# Fitting an antibody to an SCP2 domain

The target is an SCP2 sterol-binding domain-containing protein from Chloroflexota.

Target sequence: MPIPDTAKEIIEAMPRAFQPEKAQGLRATYQLELSGEGGGTWVMEIADGRCQVREGRADAPDGTLTMAASDYVALAKGELDVMGAFMSGRIQFQGDLGLAAKLPSLFKR

The binder is an antibody Fv, starting as: VH: QVQLVQSGAEVKKPGASVKVSCKAFGYNLKNSIIFWVRQAPGQGLEWVGWIFFFNGSTNYAQKFQGRVTMTRDTSISTAYMELSRLRSDDTAVYYCARFDLFRQGFDIWGQGTMVTVSS VL: DIQMTQSPSSVSASVGDRVTIACRASESIYNNLNWYQQRPGKAPQLLIYAASRLQSGVPSRFSGSGSGTDFTLTINSLQPEDFATYYCQQLYTSSSTFGGGTKLEIK

Folding the sequences together gives this model.
Amino acid sequence: MPIPDTAKEIIEAMPRAFQPEKAQGLRATYQLELSGEGGGTWVMEIADGRCQVREGRADAPDGTLTMAASDYVALAKGELDVMGAFMSGRIQFQGDLGLAAKLPSLFKR
Amino acid sequence: QVQLVQSGAEVKKPGASVKVSCKAFGYNLKNSIIFWVRQAPGQGLEWVGWIFFFNGSTNYAQKFQGRVTMTRDTSISTAYMELSRLRSDDTAVYYCARFDLFRQGFDIWGQGTMVTVSS
Amino acid sequence: DIQMTQSPSSVSASVGDRVTIACRASESIYNNLNWYQQRPGKAPQLLIYAASRLQSGVPSRFSGSGSGTDFTLTINSLQPEDFATYYCQQLYTSSSTFGGGTKLEIK
């Protein structure tokens, strides 16, 4: 599957890349806060083996991912040093680290 | 008081393996990355790898790829480094050190474990 | 990997002197640089993090400066306990690397 060039396109494609068999009853609301050009605010809701995304803010997300939009695109393309980004503060996550750790396995490349 | 306490010195023959432990006291390692660093006699510090204590993910220096394995046991707050196919130039003091992913800059080192490889 | 180059490899100085130690990264690491002191037979101890921030309990005669690729550790008015080896370390990438070290010896 070709990886789109913008954060918006990547996020909007995530429901089609979602792997329900990997979710194992997961119910979580993720807040995505992307800065810079092409940035914005999205909510990703996972429940009942489904993944839905929308623009906007959640009232009480289970986790909030904060990073530059350009880094999010690099992440999706497999070009970002994820732990280096965490150690340097380029990626920030608020909430249970288990929710952050699950994200890569939930989506087909 | 926060401490990292390492297992005791080891003497090994070439071709053997060694497993060094690093146990945390007085602190939860949940958000921590445990670095392993070695220092051969009279030499500088050399990064061996790290393990993210939360999920066990690892990154090894290319020089050690295929010979080192890092693991952890969350129930006893302990990280492990195992180095296989030992050679005499693996003789060094092996240190563990902690980096907390969210607190940044907090520095705690184990006391070091001398590993001597000789015939 | 990002290469870290320290200079000088050794320096001789007297108590009361001011000493400057340099560290250069092969590419920008912004401010993601730590400085460590290691006394003989002991584990390293963190002095400076984020290029310029003093670790708790470190005397104010130690200071760090720089960003990008060029960094400096400065020790004002050397004390007897400051004769040790000093290392820089980058924490920008997950493949963290150390400089070769600078040994500070008494003249």

The site is mostly helical and lies between target Asp81 and Ala101. It mixes hydrophobic side chains, including Met83, Phe86, Met87 and Leu97, with polar ones such as Ser88 and Arg90.

Antibody residues are marked heavy or light and numbered sequentially along each chain. All structures here are computer predictions, and all outcomes are calculated from their interfaces rather than measured. Each candidate is built on and compared with the incumbent, the best design so far.

## The light-chain loops and CDR-H2

Problem: What happens with light Asn32→Asp + light Tyr92→Asn, in CDR-L1 and CDR-L3?

Solution: The pair is expected to reduce affinity. In the incumbent, light Asn32 rests against target Ser88, while light Tyr92 lies against target Arg90 and hydrogen-bonds to it through its own backbone. The candidate cannot be placed reliably, and neither substitution can be blamed alone.

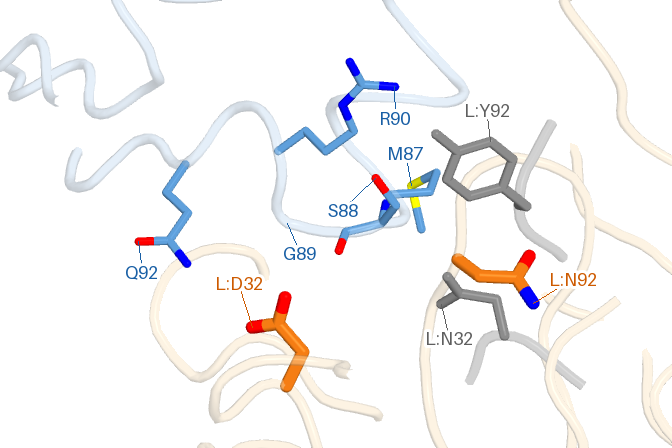
Light Asn32→Asp + light Tyr92→Asn, with old side chains gray, new ones orange, and target Met87, Ser88, Gly89, Arg90 and Gln92 blue. Only one of the repeated predictions is pictured each time, with dashes for its possible hydrogen bonds; the text follows the consensus of the predictions, so the two can differ.

Problem: How does heavy Phe52→Gln fare in CDR-H2?

Solution: It gives a poorer predicted binder. The phenylalanine leans on target Met83, and with glutamine the binding geometry becomes uncertain. A polar amide is probably a worse partner than an aromatic ring for methionine's greasy side chain.

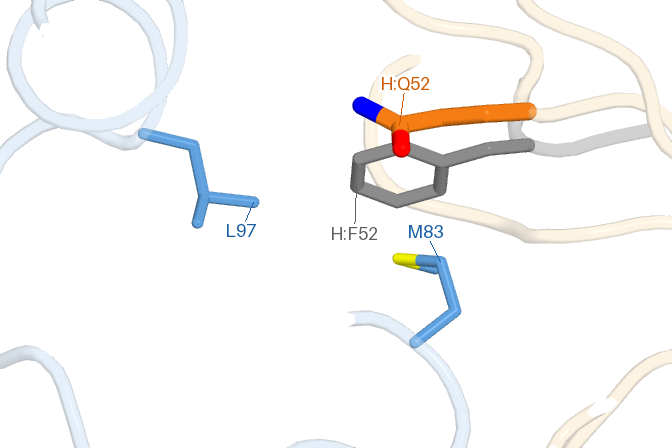
Heavy Phe52→Gln, overlaid on the incumbent's pose, with target Met83 and Leu97.

Problem: What about heavy Phe52→Leu + light Thr93→Ile?

Solution: Together they are predicted to be very harmful. The ring against target Met83 goes, as does a CDR-L3 threonine that only grazes target Asp81 and Gly84. No dependable complex emerges to show which change matters more.

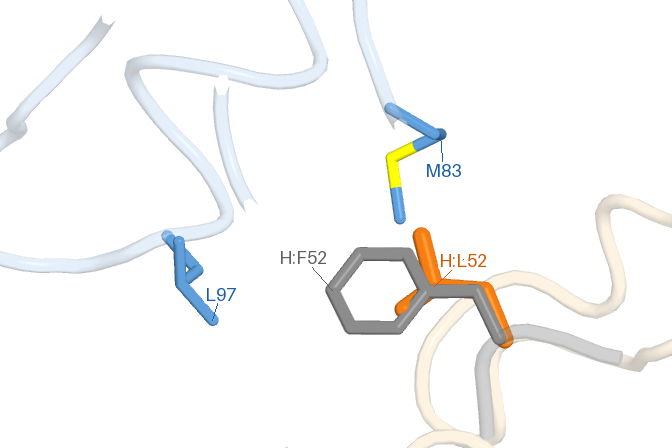
Heavy Phe52→Leu, overlaid on the incumbent's pose, with target Met83 and Leu97.

Problem: What does light Tyr92→Met do by itself?

Solution: It is expected to reduce affinity sharply. Tyrosine offers target Arg90 a broad, flat surface that flexible methionine lacks. Losing that surface may also unsettle the backbone hydrogen bond, though the candidate's placement is too uncertain to tell.

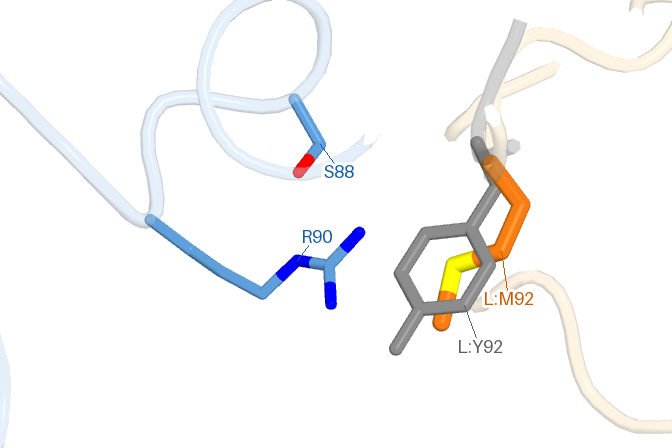
Light Tyr92→Met, overlaid on the incumbent's pose, with target Ser88 and Arg90.

## The heavy chain and the hydrophobic patch

Problem: Turning to CDR-H3, what follows from heavy Phe102→His?

Solution: The substitution is predicted to be harmless, and the incumbent stays. Neither ring holds a consistent contact with the target here, which may explain the tolerance. Heavy Phe35 gains a contact with target Met87, to no evident advantage.

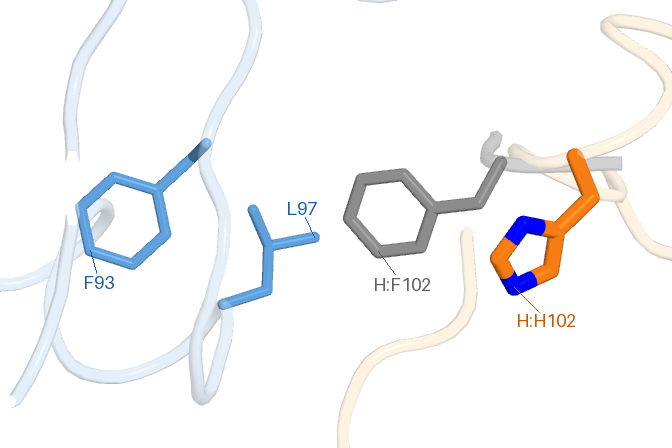
Heavy Phe102→His, with target Phe93 and Leu97.

Problem: And heavy Phe99→Ile, in the same loop?

Solution: This candidate is a poorer predicted binder. The original ring sits against target Met87, and the shorter, branched isoleucine may not fill the same space. There is no trustworthy pose to confirm that.

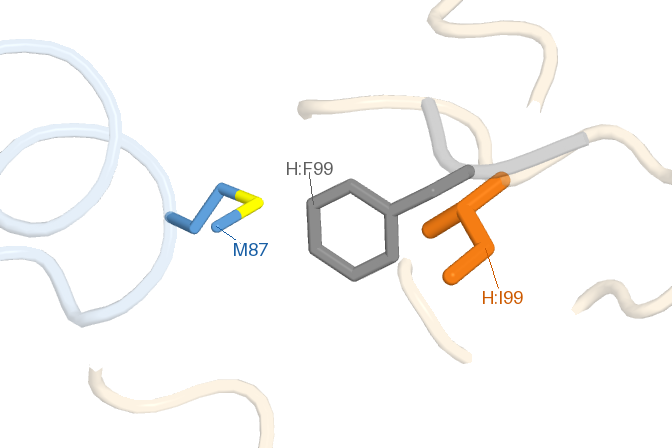
Heavy Phe99→Ile, overlaid on the incumbent's pose, with target Met87.

Problem: What comes of heavy Ile33→Leu, in CDR-H1?

Solution: It is expected to enhance affinity, and the candidate becomes the incumbent. Both isomers touch target Met83 and Met87, but new contacts appear elsewhere: heavy Lys30 forms a salt bridge with target Asp96, heavy Phe35 meets target Met87, and heavy Phe52 reaches target Leu97. Moving the side chain's branch outward may let the surrounding loops settle more closely.

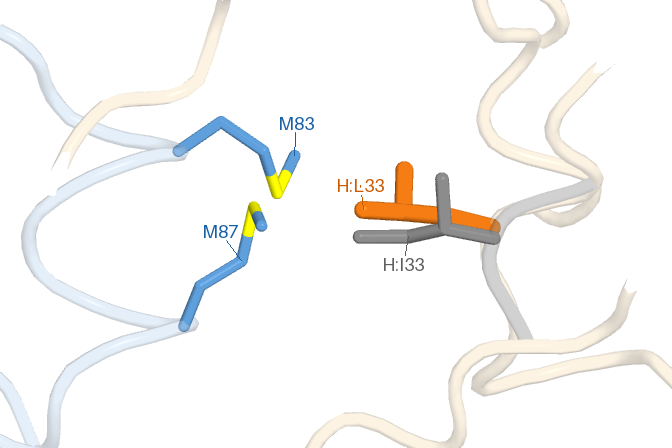
Heavy Ile33→Leu, with target Met83 and Met87.

Problem: How does heavy Trp50→Leu, in CDR-H2, compare?

Solution: It is predicted to be harmful. Leucine still touches target Met83, as tryptophan does, but heavy Leu33 and heavy Leu101 both lose that methionine. The large indole plausibly holds it where its other partners can reach it.

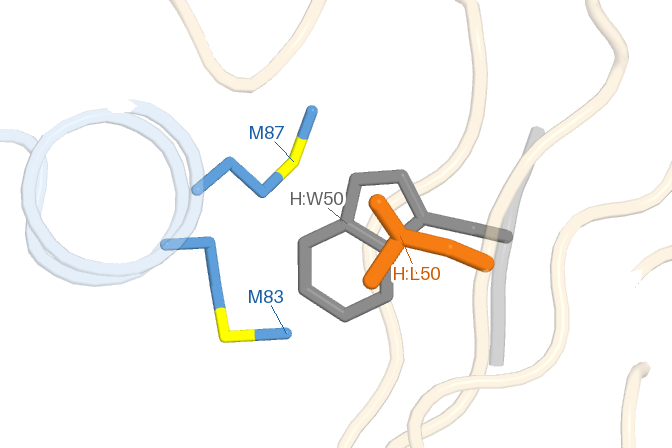
Heavy Trp50→Leu, with target Met83 and Met87.

## Around target Asp81 and Ser88

Problem: What is the effect of light Asn32→Ala?

Solution: The result is a better predicted binder, and alanine is carried forward. Old and new residues both rest on target Ser88, so the contacts do not explain the gain. Perhaps a methyl group fits there without the cost of stripping water from an amide.

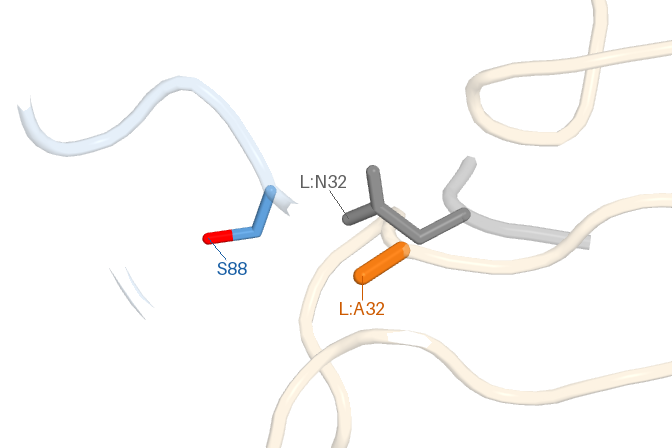
Light Asn32→Ala, with target Ser88.

Problem: Where does light Ser94→Trp, in CDR-L3, lead?

Solution: A large reduction in affinity is expected. Serine hydrogen-bonds to target Asp81 through both backbone and hydroxyl. Tryptophan lacks that hydroxyl and may crowd the site, and the candidate finds no convincing position on the target.

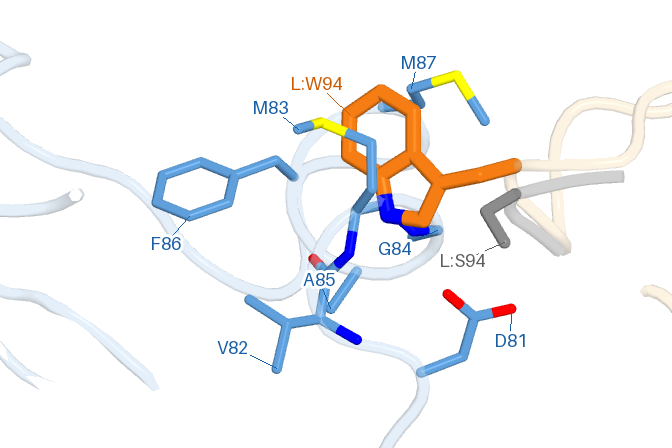
Light Ser94→Trp, overlaid on the incumbent's pose, with target Asp81 through Met87.

Problem: What happens with light Ala32→Leu?

Solution: It makes a far poorer predicted binder. Contact with target Ser88 persists, while heavy Leu101 gains target Phe86 and heavy Phe102 loses the incumbent's contact with target Leu97. Extra bulk may shift the antibody's seating, which would fit alanine outranking both asparagine and leucine.

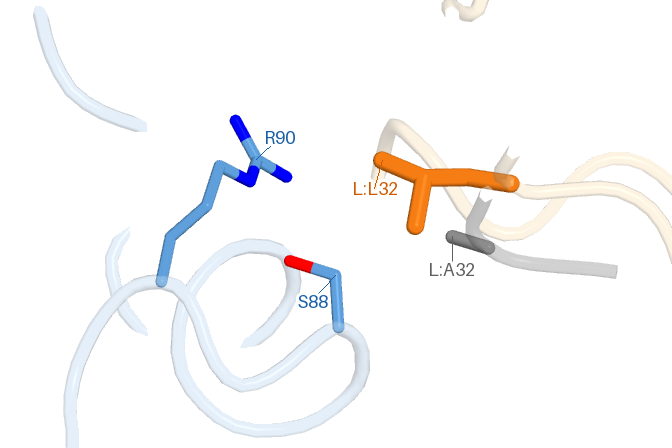
Light Ala32→Leu, with target Ser88 and Arg90.

Problem: How does the pairing heavy Trp50→Leu + light Thr93→Gln fare?

Solution: It is predicted to be harmful. Glutamine, like threonine, only skims target Asp81, Gly84 and Met87. The new leucine gives up tryptophan's contact with target Met83 and merely brushes Met87, and heavy Leu101 loses Met83 too. Since heavy Trp50→Leu is also unfavorable alone, it is the likelier cause.

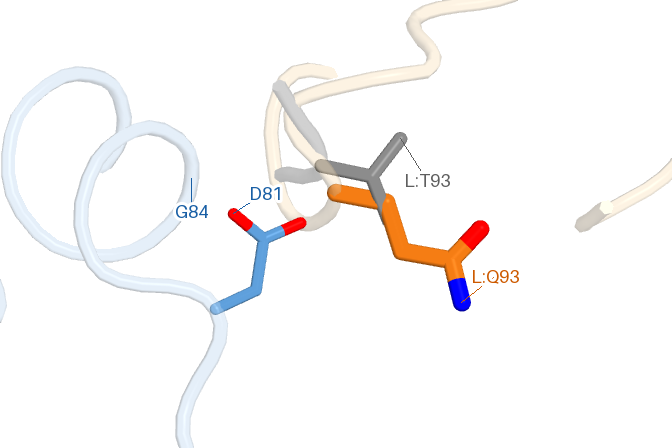
Light Thr93→Gln, with target Asp81 and Gly84.

## The rim of the site

Problem: What should we expect from heavy Phe52→Leu + heavy Gln104→Arg?

Solution: Predicted affinity is about unchanged, so the pair is not kept. In CDR-H3, glutamine only grazes target Phe86 through Gly89, whereas arginine lies against Ser88 and Gly89 and hydrogen-bonds to the Ser88 backbone. Meanwhile, leucine keeps little of phenylalanine's contact with target Met83 and Leu97, and heavy Asn31 loses Leu97. A gain and a loss may be cancelling.

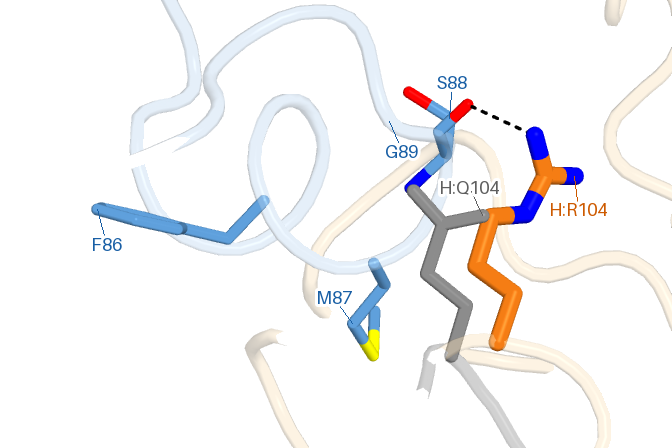
Heavy Gln104→Arg, with target Phe86, Met87, Ser88 and Gly89.

Problem: What does heavy Asn31→Val do in CDR-H1?

Solution: It is predicted to be harmless, leaving the incumbent in place. Either residue touches target Leu97. Heavy Phe52 trades target Leu97 for Ala101, heavy Lys30 loses its salt bridge, and heavy Leu101 leaves target Met83. Why those losses cost so little is unclear.

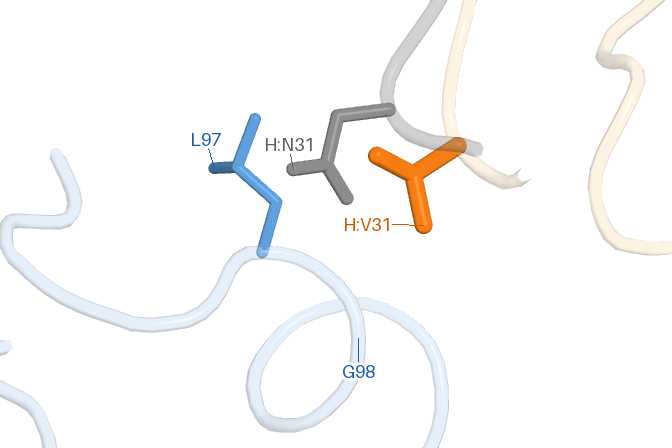
Heavy Asn31→Val, with the incumbent overlaid on the new pose, beside target Leu97 and Gly98.

Problem: What is the verdict on light Tyr92→Thr?

Solution: It is expected to reduce affinity greatly. The incumbent's tyrosine lies along target Arg90 and hydrogen-bonds to it through both backbone and side chain. Threonine yields no reliable complex, like methionine and the asparagine-containing pair, suggesting that the long aromatic side chain matters.

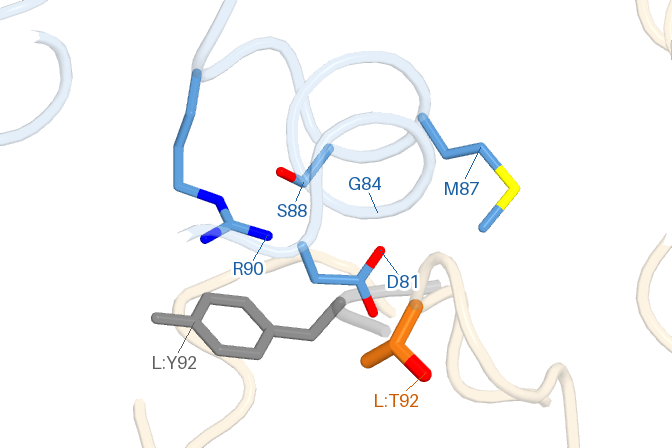
Light Tyr92→Thr, overlaid on the incumbent's pose, with target Asp81, Gly84, Met87, Ser88 and Arg90.

Problem: What comes of heavy Gln104→Arg + light Tyr30→Asp?

Solution: The pair is predicted to be helpful, and both are carried forward. Arginine again replaces glancing contacts with packing and a hydrogen bond to the backbone of target Ser88. In CDR-L1, a tyrosine with no lasting contact becomes an aspartate just within reach of target Arg90, whose opposite charge may attract it. Heavy Leu101 and heavy Phe102 gain target Phe86, while heavy Asn31 loses target Leu97. Neither substitution is tested alone, so the credit belongs to the pair.

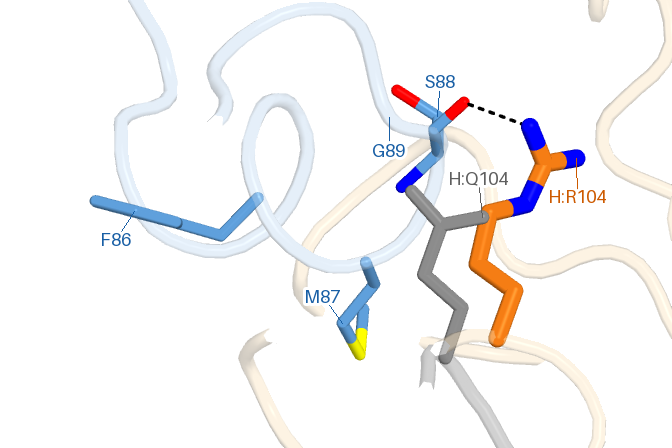
Heavy Gln104→Arg, beside target Phe86, Met87, Ser88 and Gly89.

Problem: How does light Ser94→Tyr compare?

Solution: It gives a poorer predicted binder. Tyrosine keeps the backbone hydrogen bond to target Asp81 and rests against it, but serine's side-chain bond is gone. Taken with the tryptophan result, this suggests that bulk cannot replace a short, well-placed hydroxyl.

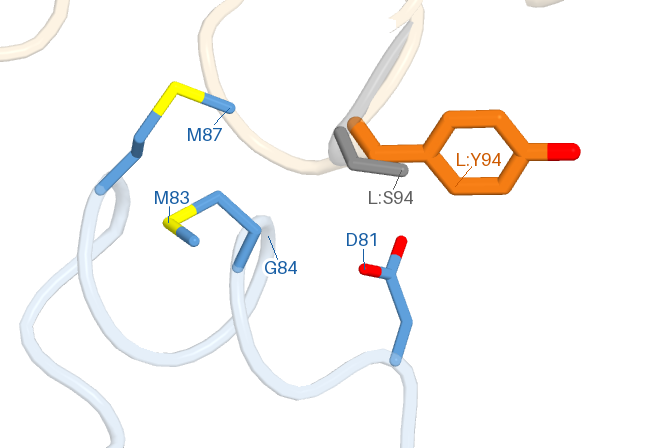
Light Ser94→Tyr, with target Asp81, Met83, Gly84 and Met87.

## The whole interface

The best design carries heavy Ile33→Leu + heavy Gln104→Arg + light Tyr30→Asp + light Asn32→Ala. It is a far better predicted binder than the start, with a confidently modelled interface.

Final sequence: VH: QVQLVQSGAEVKKPGASVKVSCKAFGYNLKNSLIFWVRQAPGQGLEWVGWIFFFNGSTNYAQKFQGRVTMTRDTSISTAYMELSRLRSDDTAVYYCARFDLFRRGFDIWGQGTMVTVSS VL: DIQMTQSPSSVSASVGDRVTIACRASESIDNALNWYQQRPGKAPQLLIYAASRLQSGVPSRFSGSGSGTDFTLTINSLQPEDFATYYCQQLYTSSSTFGGGTKLEIK

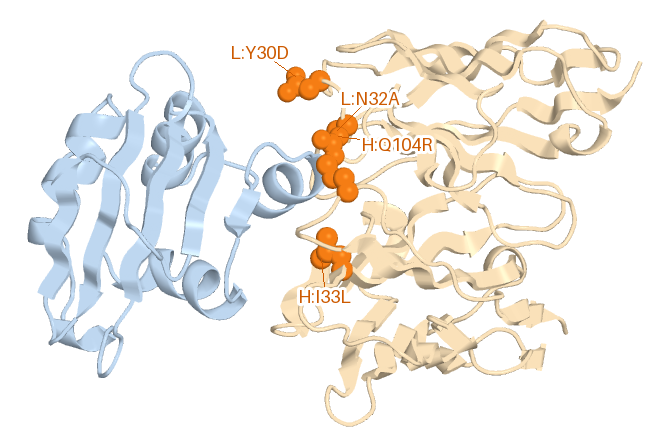
The final complex, with the target pale blue, the antibody pale orange, and side chains that differ from the start as orange spheres.

The predictions favor a hydrophobic cradle for target Met83 and Met87, with leucine at heavy 33 and aromatic rings at heavy 50, 52 and 99. Heavy Phe35 and light Leu91 add to it, while heavy Phe54, Leu101 and Phe102 together extend the cover over target Phe86, Phe93 and Leu97. Heavy 31 and 102 each tolerate the one alternative tried.

Around that core, they favor matched polar partners: light Ser94 for target Asp81, light Tyr92 for target Arg90, and heavy Arg104 at the target Ser88 backbone, paired with light Asp30. The salt bridge from heavy Lys30 to target Asp96 appears dispensable, and light 32 does best as a small alanine. They weigh against bulk at light 32 or 94, replacing light Tyr92, and giving up the rings around the two methionines.